User: A tyrosine on a strand, beside an arginine, marks this site on a flavin reductase family protein from Hyphomicrobiales.

The target is MSEEIKDQFRQAMRRLASTVTIVTTRNKGVIAGMTASAVTSLSMAPPSLLVCVNKTAGLHPSISSTDYFCVNILRHGQDEISNAFAGKLTADQRFAVGSWGHEKSVPYLRDAQAAIFCKRATVYEHGTHSIIVGEAVELMLGHPITPLVHVDGRYSAVAPSFQG

The starting 78-residue minibinder is SEEVRDAFYRALALAMAEVEAIRDPDRRRAVRNRLMSIAIEHQDFDLSRRQLRREFRRVQAEFGLSGELQREIDAILA

The predicted pose of the binder on its target:
Amino acid sequence: MSEEIKDQFRQAMRRLASTVTIVTTRNKGVIAGMTASAVTSLSMAPPSLLVCVNKTAGLHPSISSTDYFCVNILRHGQDEISNAFAGKLTADQRFAVGSWGHEKSVPYLRDAQAAIFCKRATVYEHGTHSIIVGEAVELMLGHPITPLVHVDGRYSAVAPSFQG
Amino acid sequence: SEEVRDAFYRALALAMAEVEAIRDPDRRRAVRNRLMSIAIEHQDFDLSRRQLRREFRRVQAEFGLSGELQREIDAILA
């Protein structure tokens, strides 16, 4: 693949605003989590989402083999949690940032914009990443809606809603 | 690759040491966030050494980080 196309693709993807999440799981008693923005809804029958996880990420072995995981949608102002789970911290150091609870043995962020507990369904592979499908089995919703955004290589926020 | 990933995190740690010495907390947070966004993108796109050097240079230019830091980062990501 030419370096020019890879660079242009990255530049194109910088234009695609996404909500920052922390994907968390527990595998054989060990908790794990990673900052992820490649998350999208998939289906309503059943309610499903997918997460794209780099095969080289520390989370990948855990999420590929566990039964459950959680998608924790971050709020504006939770950039420090995002930073902790994107860096080179140990699991203990990562989970020391933020207020974490547990449901179905999986960590969740208590004050997240939303926590979506998923039963892992299908795993697909393409290139450098795995696509992990999750069926939502429990949800926790935070109010008001003020998610942390990532766009143009920067954290951002949503503007006030448009007037009808 | 694993080698590029290891080099990236060594460069990131070096940059973060300088950032944590910034006295203005708002400026410190802004620079930290910009550097951590490189980590998010590297996870998504497996950036090359050249692309990573470019991203660190952009942060250095935007926030006025030291030229000596950038020379060390360039060497790590050579």

How do they meet?

Expert: Mainly through the binder's second helix, which crosses that tyrosine, target Y155. All structures and outcomes here are predictions, not measurements. Each design edits the current lead, initially the starting binder.

User: How does R32A/E62Y affect affinity?

Expert: No discernible effect is predicted. Binder position 32 only grazes target N83 either way. E62Y removes a third-helix salt bridge to target R154, which appears dispensable.

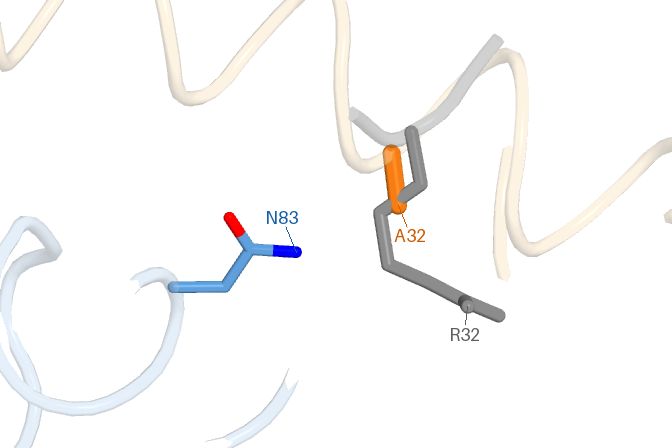
R32A near target N83, with the old side chain gray, the new one orange and target residues blue. Only one of the repeated predictions is pictured each time, with dashes for its possible hydrogen bonds; the discussion ignores those that don't recur across predictions.

User: Does M36T/E62Y strengthen or weaken the complex?

Expert: Neither, in the model. Binder M36 rests against target N83 and A86; threonine gives up A86 but hydrogen-bonds to N83, perhaps an even trade. The bridge to target R154 goes again.

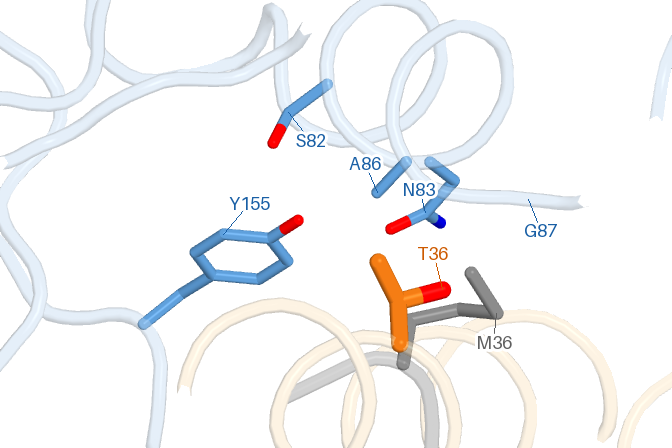
M36T with target N83, A86 and Y155.

User: Does N33F/R34E/F45V outperform the current lead?

Expert: No, it is predicted to fall far behind, with no reliable placement on the target. In the lead, binder N33 hydrogen-bonds to target D79 and N83, R34 touches target G153 and R154, and F45 covers target R10 and M13. Phenylalanine cannot make those hydrogen bonds and valine has less reach, but blame cannot be apportioned.

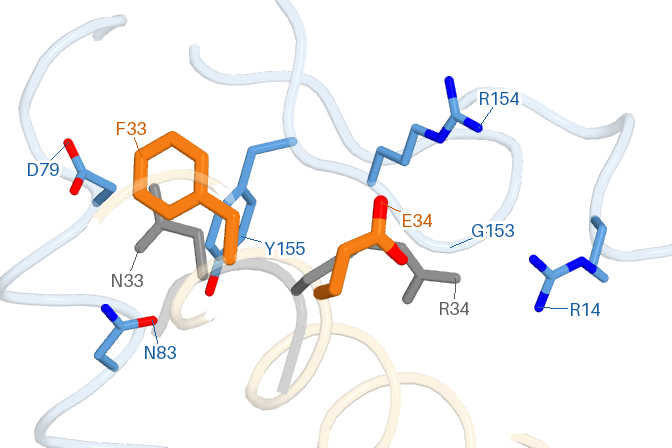
N33F/R34E with target D79, N83, G153 and R154.

User: Is N33S/E41S expected to increase affinity?

Expert: No, a large decrease is expected. Binder S33 keeps both hydrogen bonds but no longer nestles against target D79. E41S removes a salt bridge and close contact with target R14. Both shortened side chains may contribute.

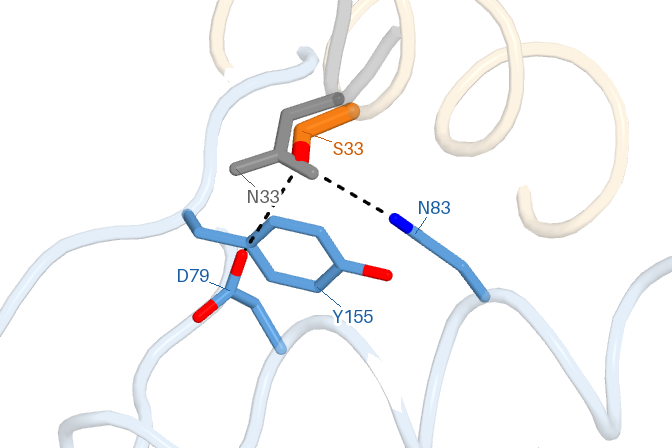
N33S with target D79, N83 and Y155.

User: Is N33V/R34N an upgrade or a downgrade?

Expert: A steep predicted downgrade, with no trustworthy bound structure. Valine cannot replace binder N33's hydrogen bonds, a plausible cause, though R34 changes too.

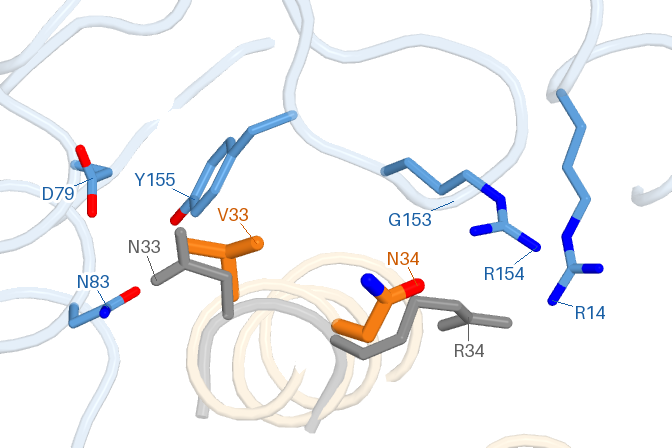
N33V/R34N with target D79, N83 and R154.

User: What does R5V/M36G do to affinity?

Expert: Predicted affinity increases, making this the current lead. First-helix position 5 brushes target T56 before and after. Glycine sheds most of methionine's contact with target N83 and A86, perhaps letting the helix settle closer. Binder A39, D44 and D46 gain contacts with target A86, S37 and T128, but they also do so with R32A/E62Y, so that alone cannot explain it.

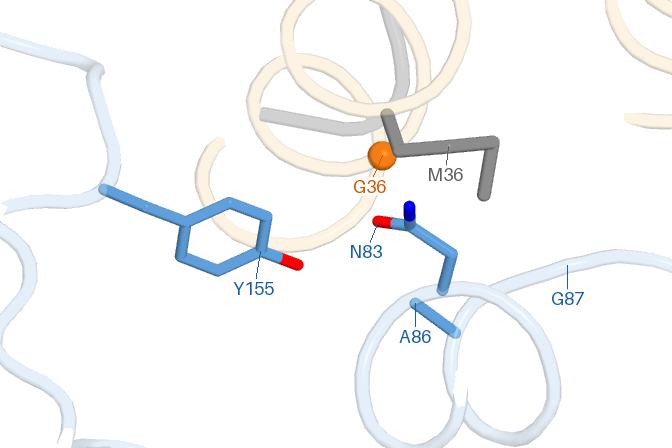
M36G with target N83, A86 and Y155.

User: Does R29H/I40T make the complex stronger or weaker?

Expert: Much weaker, by prediction. Binder R29's salt bridge to target D79 gives way to hydrogen bonds with D79 and E80. Binder I40 fits against target T35, H150 and Y155, whereas the smaller, polar threonine makes only glancing contacts. Either loss could matter.

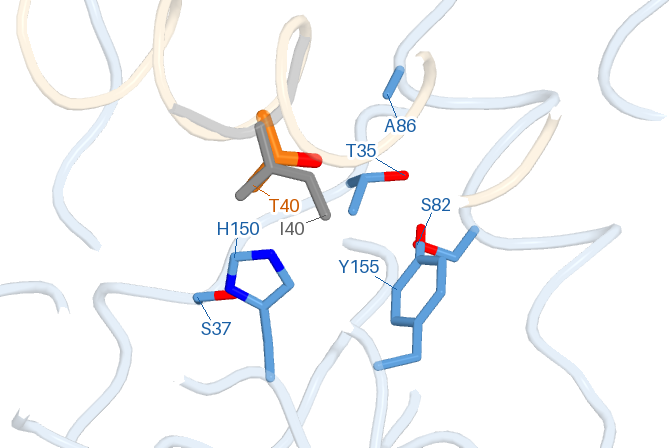
I40T with target T35, H150 and Y155.

User: Does E20S/A21Q/R34A beat the current lead?

Expert: No, predicted binding is on par. Binder positions 20 and 21 make no lasting target contact. Alanine drops R34's contact with target R154 but also removes a like-charge pairing. This tolerance points suspicion toward N33 in the earlier designs that changed both.

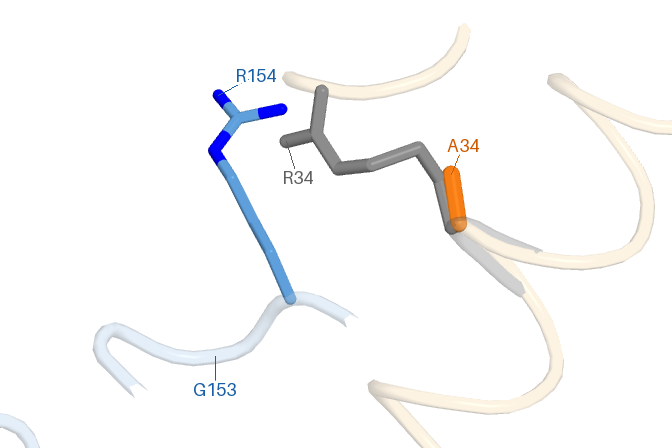
R34A with target G153 and R154.

User: Should V5Q/G36H/F45E raise affinity?

Expert: No, a sharp drop is expected. Binder Q5 leaves target T56, and H36 puts bulk against target N83. F45 lies against target F9, R10 and M13, while glutamate retains only R10. Losing that nonpolar cover is a likely contributor.

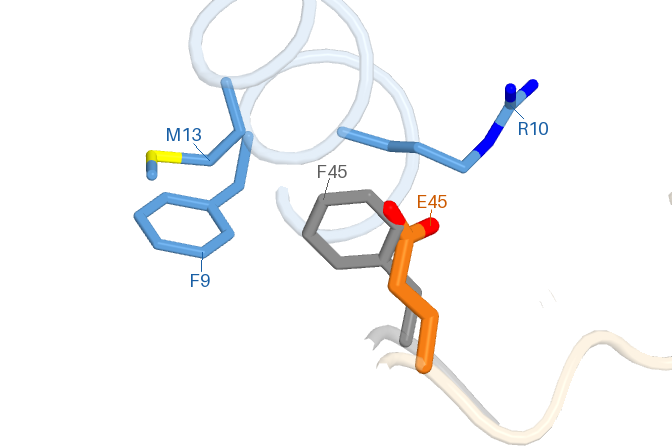
F45E with target F9, R10 and M13.

User: Is R10K/S37G a step up or down?

Expert: A long step down in predicted binding. Binder position 10 goes from no stable contact to grazing target K88. Binder S37 hydrogen-bonds to target H150 and the G153 backbone; glycine keeps only a backbone bond to H150. The missing hydroxyl, and perhaps a looser helix, seem the likelier causes.

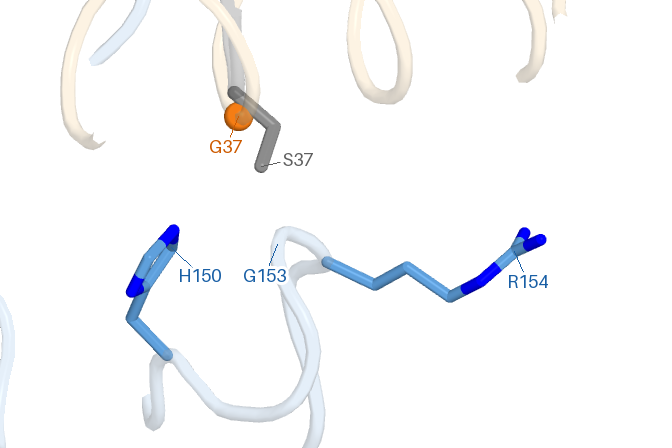
S37G with target H150 and G153.

User: What is the effect of R32N/N33Y?

Expert: Computed affinity falls greatly. Binder R32 loses the salt bridge it makes to target E80 in this lead. Y33 still contacts target D79 and Y155 but loses the hydrogen bond to N83, suggesting a ring is a poor substitute for the compact amide.

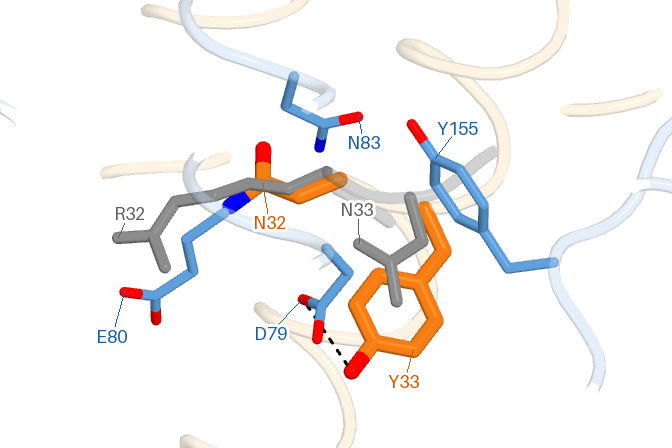
R32N/N33Y with target D79, E80, N83 and Y155.

User: Does I40Q/L47E tighten or loosen the complex?

Expert: The model loosens it considerably. Binder Q40 keeps target T35 and hydrogen-bonds to target S37, but abandons H150 and Y155. In the binder's loop, E47 trades leucine's packing against target R10 for a salt bridge. The new polar contacts apparently fail to repay the lost nonpolar ones.

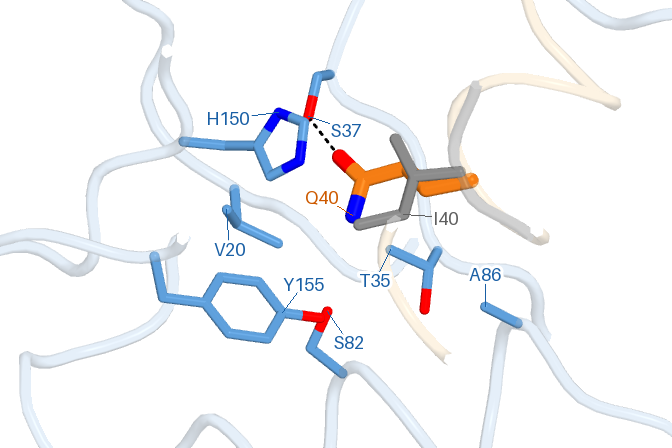
I40Q with target T35, S37, H150 and Y155.

User: Does N33S/A39L do better than the current lead?

Expert: No, it is predicted to do far worse. Binder S33 now loses both hydrogen bonds. Leucine at 39 meets target N83 and G87 instead of A86, and binder Q43 loses backbone bonds to target N54 and H129. Extra bulk may displace the helix.

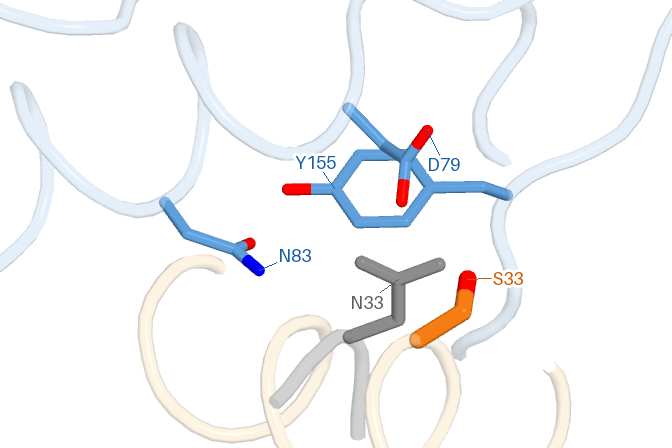
N33S with target D79, N83 and Y155.

User: Is higher affinity expected from R34Y/I40T/E62A?

Expert: No, much lower affinity is expected. Binder Y34 gains a hydrogen bond to target R154, and A62 gives up only a faint contact there. T40 again loses isoleucine's snug fit against target T35, H150 and Y155, making it the main suspect.

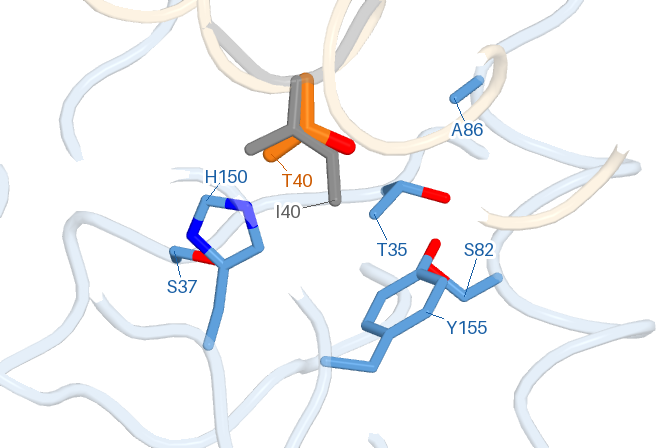
I40T with target T35, H150 and Y155.

User: Is V31A/R34A/D44Q an upgrade or a downgrade?

Expert: A predicted upgrade, and it becomes the current lead. Binder position 31 stays off the target, and A34 relinquishes target R154. D44 hydrogen-bonds to target S37, whereas Q44 bonds through its backbone to target H129. R34A already appeared in a neutral design, hinting at the other edits, but neither is isolated.

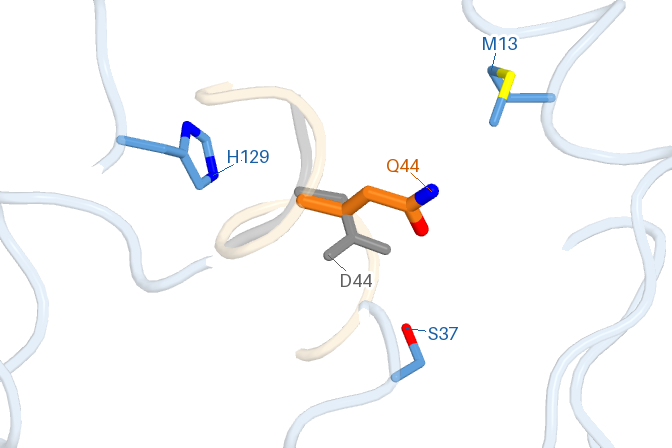
D44Q with target M13, S37 and H129.

User: How does affinity respond to A13E/H42F?

Expert: It is predicted to rise, so both edits join the current lead. Binder position 13 has no persistent target contact, and 42 only skims target N54 either way. Binder R50 gains a salt bridge to target D7, but the edited residues' own contacts do not explain the gain.

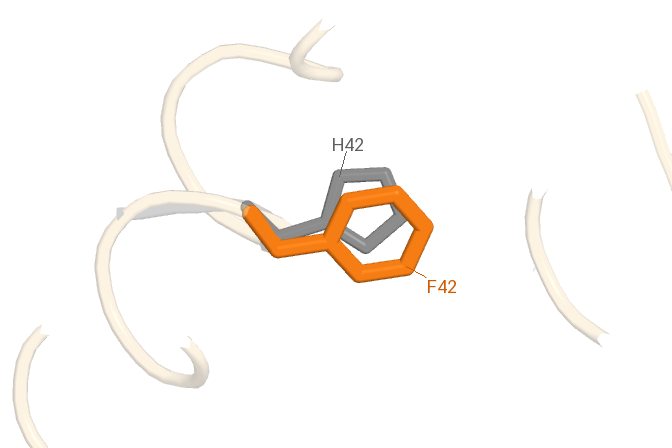
H42F, with no target residue close enough to be drawn.

User: Does Y9Q/G36I/F45Y strengthen or weaken the complex?

Expert: It greatly weakens the modelled complex. Binder Q9 keeps target K88 but loses G87, I36 presses on target N83, and Y45 preserves contact with target R10 and M13. Binder R50 loses its bridges to target E3 and D7. Crowding at 36 is possible, though the starting binder accommodates methionine there.

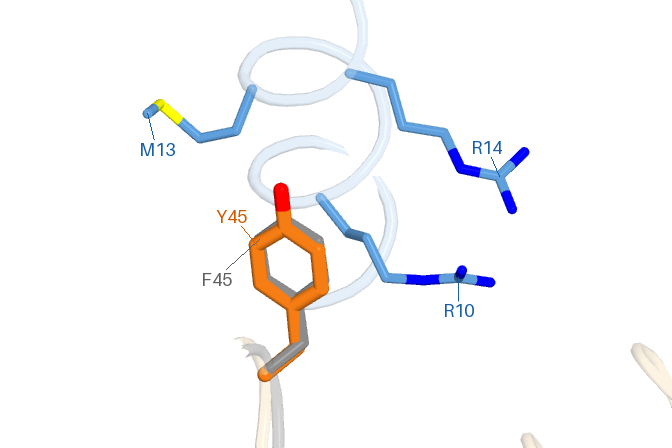
F45Y with target R10, M13 and R14.

User: Which design is best overall?

Expert: The one carrying R5V/A13E/V31A/R34A/M36G/H42F/D44Q. It is predicted to bind far better than the start, with a confidently modelled interface.

Its sequence is SEEVVDAFYRALELAMAEVEAIRDPDRRRAARNALGSIAIEFQQFDLSRRQLRREFRRVQAEFGLSGELQREIDAILA

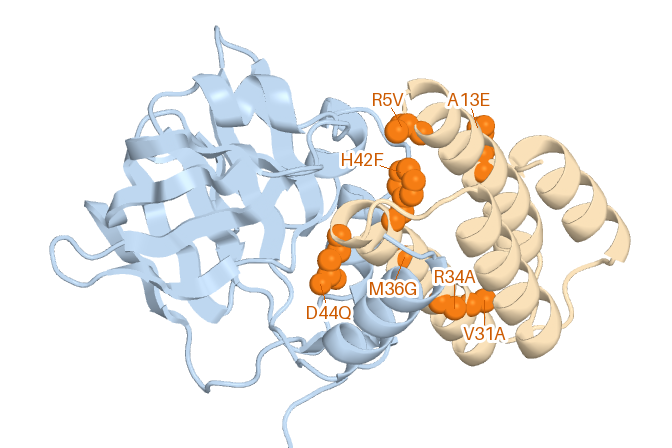
The final complex, with the target pale blue, the binder pale orange and changed side chains as orange spheres.

User: What does this target want from a binder?

Expert: The predictions favor a second helix with a compact amide, N33, bonding to target D79 and N83; a hydroxyl, S37, for target H150 and G153; and a branched hydrocarbon, I40, against target T35, H150 and Y155. Binder F45 supplies an aromatic ring over target R10 and M13. Around these, binder R29 pairs with target D79, while binder E41 and E55 meet target R10 and R14.

They also favor small residues at binder positions 36 and 39, while 34 and 62 need no charge. They disfavor replacing N33, removing S37's hydroxyl, or putting polar residues at 40 or an acid at 45. Because every design combines edits, these preferences remain inferences.